The target is a DUF6966 domain-containing protein from Sphingomonadaceae.

Target sequence: MALHPDVARLAETLEAMTILLKLHGDNGWAEQIERCRSSIAQSDYHGVDRLLCLYGGMGSLNDVILQSGGVAPGEDNERFDALRTDAWKKTNALARDGARGNGS

Starting nanobody, numbered sequentially along its chain: QLQLVESGGGLVQPGGSLRLSCEASGFTFSEYIMYWYRQAPGKQRELVAFILSDGQPYYADSVKGRFTISRDNAKNTVYLQMNSLRPEDTAIYYCAKRQSYAAPLDYYWGKGTPVTVSS

Co-folded model of the target and the binder:
């Protein structure tokens, strides 16, 4: 049974974020993102709300910097920023549709 | 049925090159991230590279600049071009994918293809 395309694209984005976080030793954030991804991939909209709550305030997902050996690699951080922004947009779109009861 | 079949491994001298292939079947290949992992004798399995459905690649630091991951969604195949090989690259190389988007952190693994880099 295939996922809805919008859910599949968000799940892929969250998976990539999780792996990059793990590669850079940030297992705490990796676990939080994976929990959201798993719920969303199973059509549990609590995962959408949980993910949105991670974006905001000091120390939020927006403040995360990937590090390797005390250095923040520019390429990986640029890619993480793109994924983080894309996930924000897609998650908000799902939240809006769910609030309206559109059945997506 | 789901299958991942790796090929292209072998014995090569330091500085040499190999190209690994992984042919996939039994799932919608174009919707999944594809992974290459490796496991050296006595070591834990480690991520080498992965590639998103749209072809965007990511690499472990130890292989950046030497290895290139690519995919051909029309052929259901992911590749790993390995250049400037070193003895430290000796390992069994595995193709992998997440079992499903709904499944928690768990992978389906190929059988592996051995790579030996030795003079």
């Amino acid at each position: 049974m295939a996922l809805h395309p919008d859910v599949a694209r968000l799940a892929e984005t969250l998976e990539a974020m999780t792996i990059l976080l793990k590669l850079h030793g940030d297992n705490g954030w990796a676990e939080q993102i994976e929990r959201c991804r798993s719920s969303i991939a199973q059509s549990d909209y609590h995962g959408v709300d949980r993910l949105l709550c991670l974006y905001g305030g000091m120390g939020s997902l927006n403040d995360v910097i990937l590090q390797s050996g005390g250095v923040a690699p520019g390429e990986d951080n640029e890619r993480f920023d793109a994924l983080r922004t894309d996930a924000w947009k897609k998650t908000n779109a799902l939240a809006r549709d769910g609030a309206r009861g559109n059945g997506s | 049925q789901l299958q991942l079949v790796e090929s292209g491994g072998g014995l090569v001298q330091p500085g040499g090159s190999l190209r690994l292939s992984c042919e996939a079947s039994g799932f919608t290949f174009s919707e999944y991230i594809m992974y290459w992992y490796r496991q050296a004798p006595g070591k834990q399995r480690e991520l080498v590279a992965f590639i998103l459905s749209d072809g965007q690649p990511y690499y472990a630091d130890s292989v950046k600049g030497r290895f290139t991951i690519s995919r051909d969604n029309a052929k259901n195949t992911v590749y790993l071009q390995m250049n400037s090989l070193r003895p430290e690259d000796t390992a069994i190389y595995y193709c992998a994918k997440r079992q499903s988007y709904a499944a928690p952190l768990d992978y389906y693994w190929g059988k592996g293809t051995p790579v030996t880099v030795s003079s």

All structures and effects on binding described here are computed predictions, not measurements.

## Candidate 1

What happens when the nanobody takes Y58R and R98Y together? Predicted affinity decreases sharply, and the starting design remains the baseline. Binder Y58 rests against target L20, R79 and L83, while binder R98 forms salt bridges with target E15 and E34. The candidate has no reliable pose, but putting charge beside leucines and removing it from beside glutamates could both be costly.

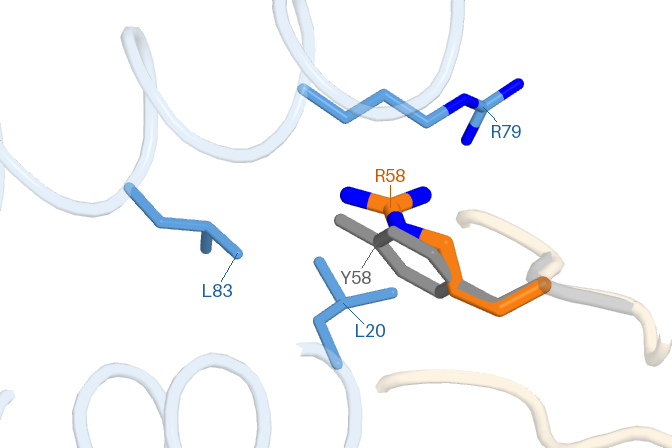
Y58R overlaid on the baseline pose, with the old side chain gray, the new one orange, and target L20, R79 and L83 blue. Throughout, dashed lines are the polar contacts of just the one model drawn; the text goes by what most predictions agree on, which may be fewer bonds.

## Candidate 2

How does I33F fare on its own? It is predicted to impair binding severely. In CDR1, I33 sits against target E12, E15 and A16. With phenylalanine there, the model cannot place the nanobody confidently, perhaps because the ring fits poorly against this helix.

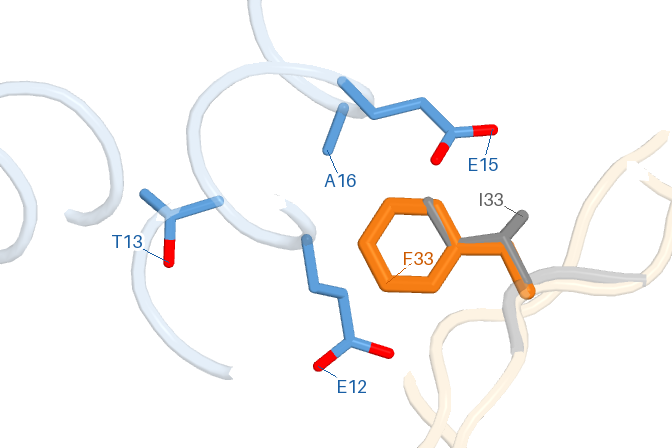
I33F overlaid on the baseline pose, near target E12, E15 and A16.

## Candidate 3

What about I33K, F50G, Q56E and Y101R? This combination underperforms badly in silico. Besides replacing I33, it removes the binder's F50 ring from target A16 and I19, and its Y101 ring from target L3, A11 and A41. Lost hydrophobic packing is a plausible cause, though no dependable pose emerges.

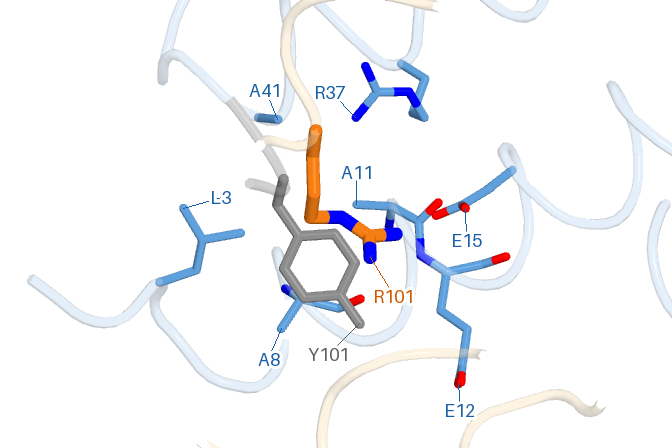
Y101R overlaid on the baseline pose, near target L3, A11, R37 and A41.

## Candidate 4

What do two prolines, S53P and R98P, do? The nanobody becomes far less likely to bind, by the model. Binder S53 hydrogen-bonds to target E12 through both backbone and side chain. Proline has no amide hydrogen or hydroxyl to offer, nor the charge behind R98's salt bridges, so either substitution might explain the uncertain pose.

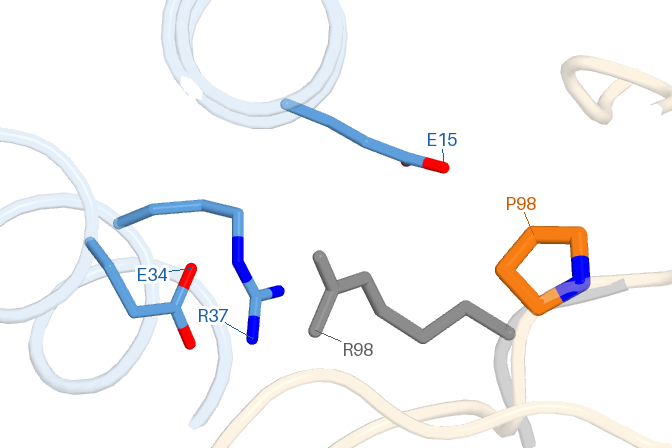
R98P beside target E15, E34 and R37.

## Candidate 5

Where do Y58F and Y101L take us? The modelled interface improves, and this becomes the baseline. Binder F58 still meets target L20, R79 and L83, suggesting that the hydroxyl is dispensable. In CDR3, L101 gives up target A11 and A41 but keeps its contact with L3 and its backbone hydrogen bond to R37.

Elsewhere, binder Q56 gains a hydrogen bond to target R79, and binder L105 settles against target I19 and K22. Neither substitution can be credited alone.

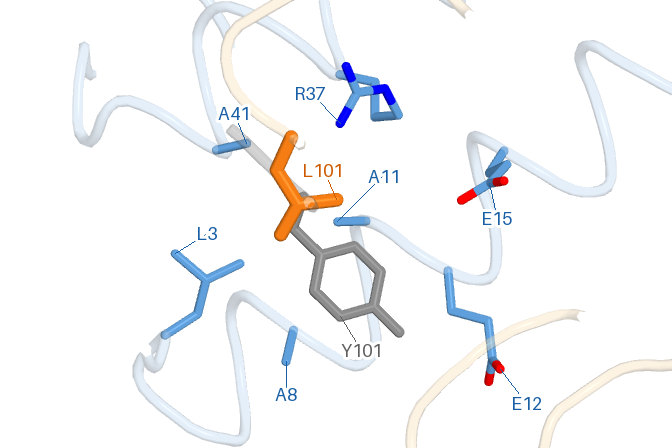
Y101L beside target L3, A11, R37 and A41.

## Candidate 6

What follows from S53Y, Y59L, L101W and L105S? Predicted affinity decreases steeply. Bulky rings replace binder S53 and L101, which contact target E12 and L3 respectively, while serine replaces the leucine lying against target I19 and K22. Binder Y59 only grazes target L23. Crowding or lost packing may contribute, but no trustworthy pose shows which.

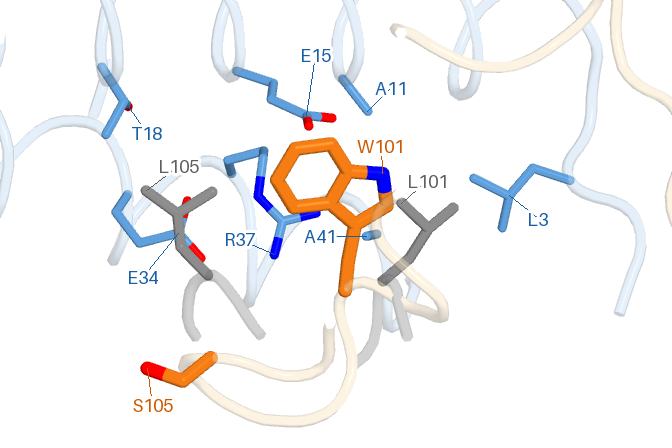
L101W and L105S overlaid on the baseline pose, near target L3, T18, E34 and R37.

## Candidate 7

What does A102I change? It is predicted to improve binding and joins the baseline. Binder A102 touches target Q42 and makes backbone hydrogen bonds to S38 and Q42. Isoleucine loses those bonds but reaches target M1 and L3 while still touching Q42, so added hydrophobic contact probably pays for the exchange.

Meanwhile, binder L105 shifts from target I19 and K22 to E34, and binder L52 eases away from target E12.

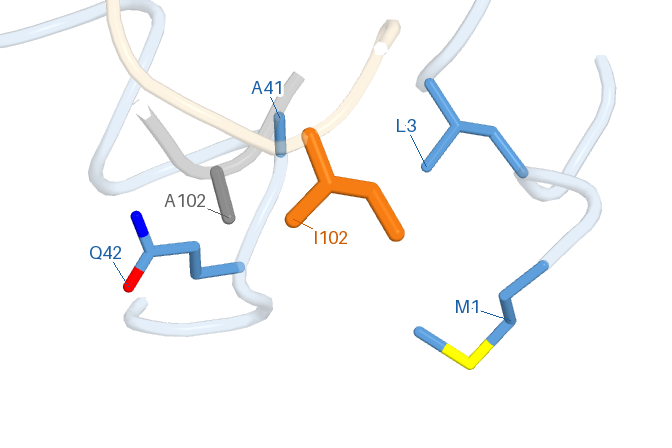
A102I beside target M1, L3, A41 and Q42.

## Candidate 8

How do Q56D and P57R in CDR2 compare? Predicted affinity is essentially unchanged, so the baseline stays. Binder D56 forms a salt bridge with target R79 in place of glutamine's hydrogen bond and packing, possibly an even trade. Binder R57 keeps proline's backbone hydrogen bond to the same arginine.

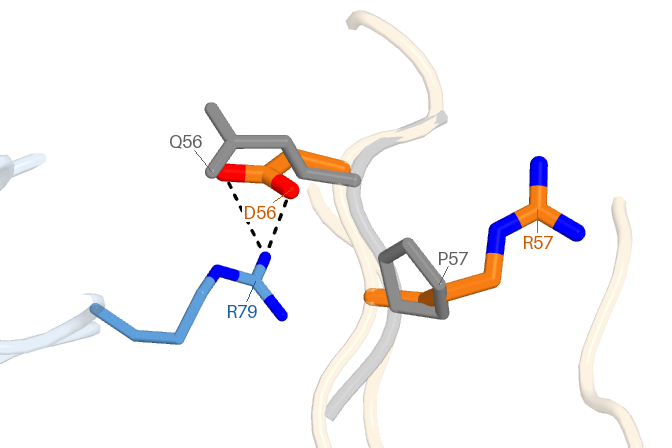
Q56D and P57R beside target R79.

## Candidate 9

What if Y35K and L101R add positive charge? The modelled interface deteriorates greatly. Binder K35 still touches target I19 but loses tyrosine's hydrogen bond to E15, with no salt bridge in return. Binder R101 keeps the backbone bond to target R37 but leaves L3, and binder L52 loses its packing against target A16. The new charges apparently do not repay these losses.

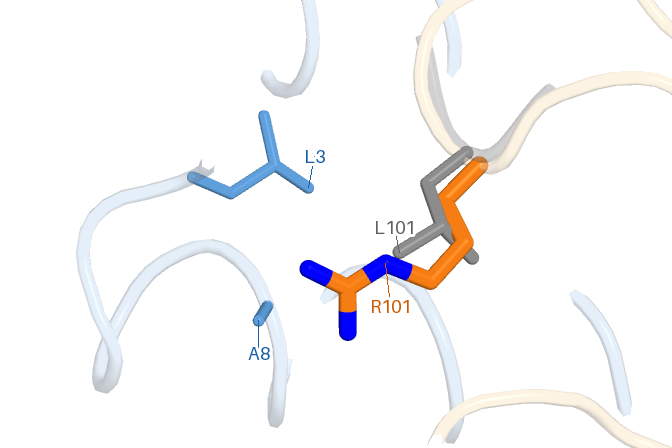
L101R beside target L3 and A8.

## Candidate 10

What would you expect from Q56E, A103Y, D106E and Y107F? Together they outperform the baseline in silico, and all are carried forward. Binder E56 forms a salt bridge with target R79 while retaining the packing that the shorter aspartate lacks. Binder Y103 keeps the backbone bond to target R37 and adds contact with Q42.

Binder position 106 makes no steady contact before or after, and 107 still only brushes target I19. Binder I102 also gains a backbone bond to target R37. The contacts point toward positions 56 and 103, although neither is tested alone.

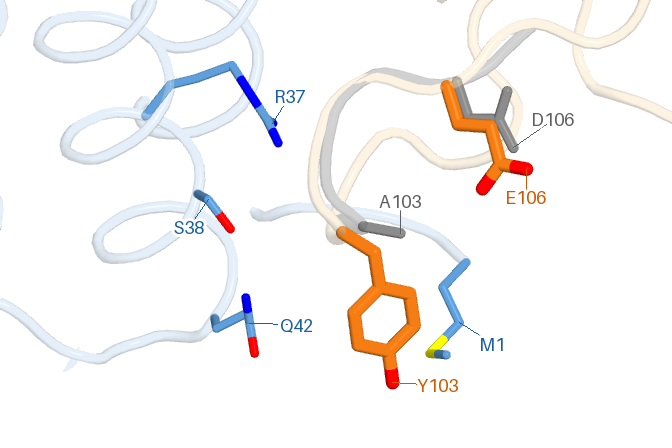
A103Y and D106E, with target M1, R37, S38 and Q42.

## Candidate 11

How does the model respond to S53F and L101V? It finds the nanobody much less likely to bind. Phenylalanine lacks the hydroxyl that serine offers target E12, and valine may fall short of target L3. Both explanations are tentative, since the pose is unresolved.

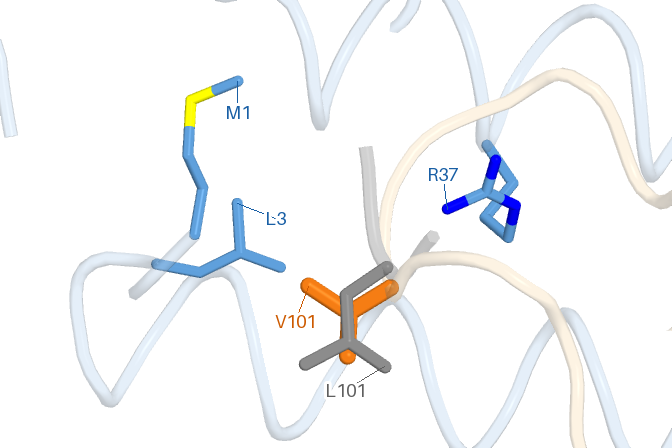
L101V overlaid on the baseline pose, near target M1, L3 and R37.

## Candidate 12

And I33H, F50L, R98Y and I102T? They are predicted to impair binding greatly. Losing R98 removes the partner of target E15 and E34, while the other substitutions alter side chains that lie against target E12, I19 and L3, among others. With no convincing placement, the contributions cannot be separated.

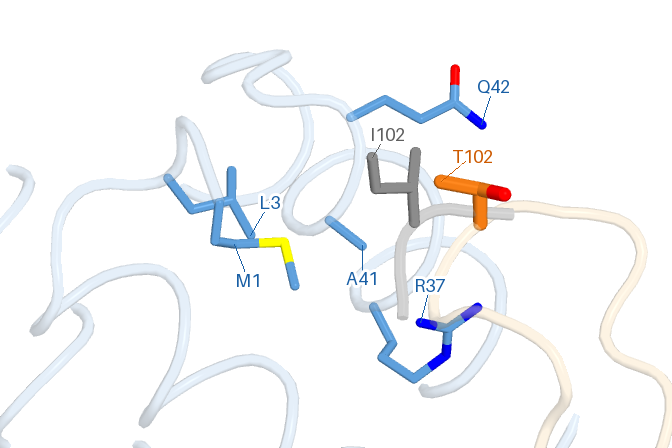
I102T beside target M1, L3, R37 and Q42.

## Candidate 13

What comes of E31R and L105I? Predicted affinity decreases. Binder position 31 has no lasting target contact either way, and binder I105 keeps target E34 while adding T18. Nearby, binder L101 gains target A41 and binder Y103 gains the target's own E31, but binder I102 loses target L3, R37 and Q42. Those losses may outweigh the gains, though the contacts do not settle it.

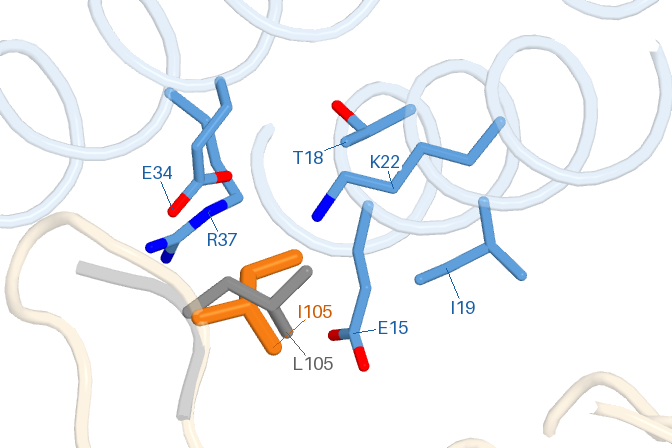
L105I beside target T18, I19, K22 and E34.

## Candidate 14

What does swapping isomers with I102L do? The modelled interface holds about level, and isoleucine stays. Leucine keeps target M1, trades packing against L3 and Q42 for A41, and moves its backbone bonding from R37 to S38 and Q42. Either hydrophobic shape seems to serve.

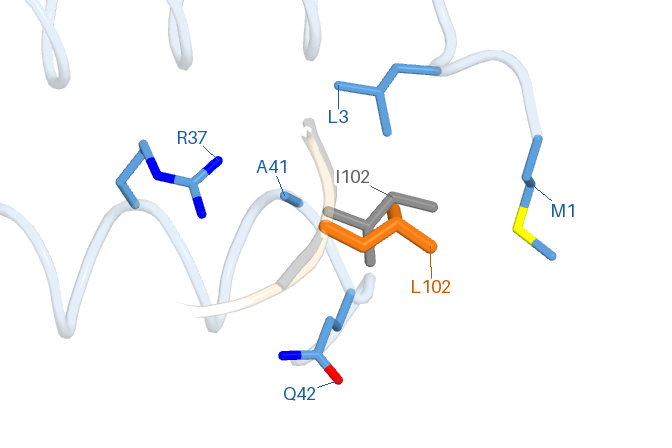
I102L beside target M1, L3, A41 and Q42.

## Candidate 15

How do I33L, Y35R, F58L and Y59F fare? They underperform in silico by a wide margin. Binder R35 gains a salt bridge with target E15, but binder L33 shifts from target E12 toward I19, and binder L58 no longer reaches target L83. Position 59 stays peripheral.

The binder also loses F50's contact with target L20, E56's salt bridge with target R79 and L105's backbone bond to target E34. The new charge pair seemingly cannot offset such widespread loosening.

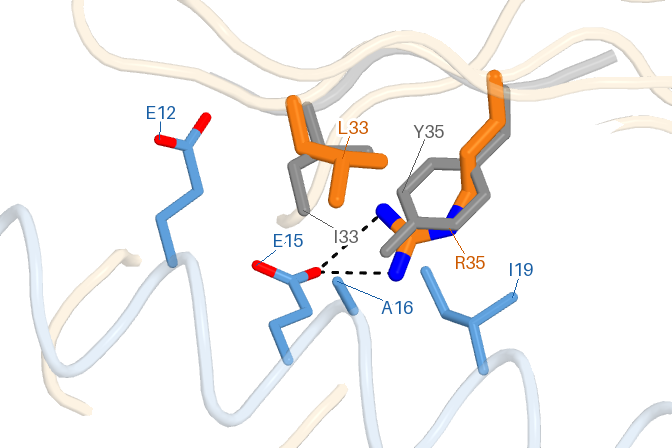
I33L and Y35R beside target E12, E15, A16 and I19.

## Candidate 16

What happens with Y35N, F50W, L52G and S53V? The modelled interface deteriorates drastically. The binder gives up the hydroxyls that bond to target E15 and E12, enlarges the ring facing A16, I19 and L20, and drops a lightly contacting leucine. Lost hydrogen bonds and crowding are both possible causes, but the pose is too uncertain to tell.

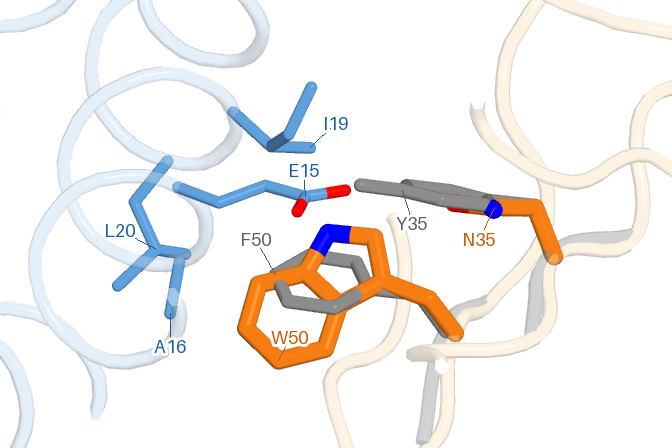
F50W and Y35N overlaid on the baseline pose, near target E15, A16, I19 and L20.

## Candidate 17

Where do I33Y, I102T, Y103F and P104G lead? Predicted affinity decreases sharply. No reliable pose forms, echoing the earlier ring at binder position 33 beside target E12 and E15. Threonine may also suit target M1 and L3 poorly, and glycine may loosen CDR3. The effect of removing Y103's hydroxyl is unclear.

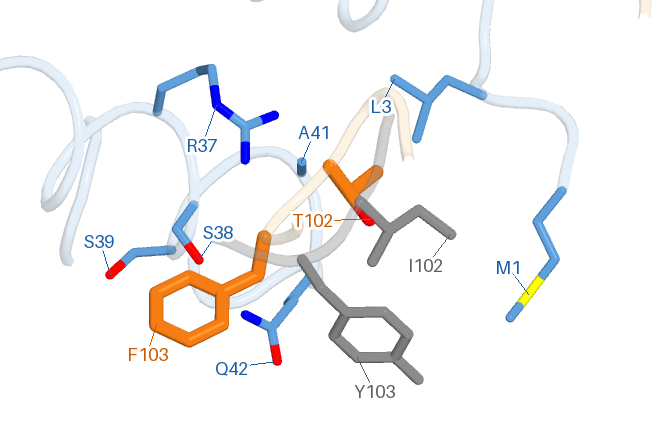
I102T and Y103F overlaid on the baseline pose, near target M1, L3, R37 and Q42.

## What the predictions favor

Candidate 10 is the best design and far outperforms the start in silico. It carries Q56E, Y58F, Y101L, A102I, A103Y, D106E and Y107F.

Final sequence: QLQLVESGGGLVQPGGSLRLSCEASGFTFSEYIMYWYRQAPGKQRELVAFILSDGEPFYADSVKGRFTISRDNAKNTVYLQMNSLRPEDTAIYYCAKRQSLIYPLEFYWGKGTPVTVSS

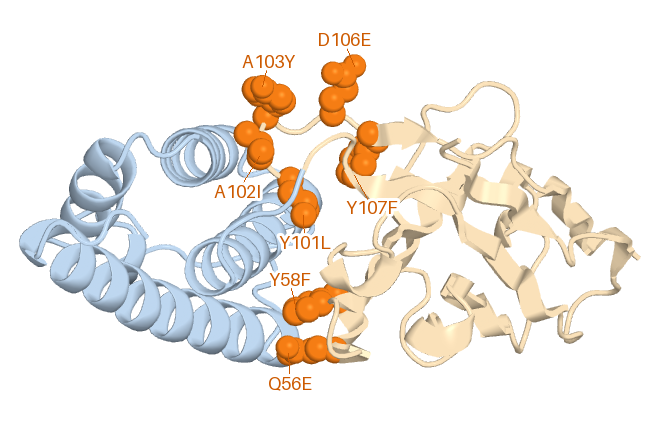
The final complex, with the target pale blue, the binder pale orange and the side chains that differ from the start as orange spheres.

So what does this target want? Along its helix from E12 to L23, the predictions favor keeping binder I33, L47 and F50 for packing, with S53 and Y35 hydrogen-bonding to target E12 and E15. Binder F58 covers target L20, R79 and L83. Complementary charges surround this core: binder R98 with target E15 and E34, binder E56 with target R79, and binder K64 with target D76.

In CDR3, the model favors leucine at 101 and isoleucine or leucine at 102, facing the target's hydrophobic N-terminus. Binder Y103 lies against target Q42, and the loop makes backbone hydrogen bonds to target R37 and E34. Of the retained substitutions, only A102I shows its predicted benefit in isolation.

The clearest thing to avoid is an aromatic ring at binder position 33. Replacing Y35, F50, S53 or R98 also accompanies large predicted losses every time, although always alongside other substitutions, so the predictions favor preserving these residues and refining the contacts around them.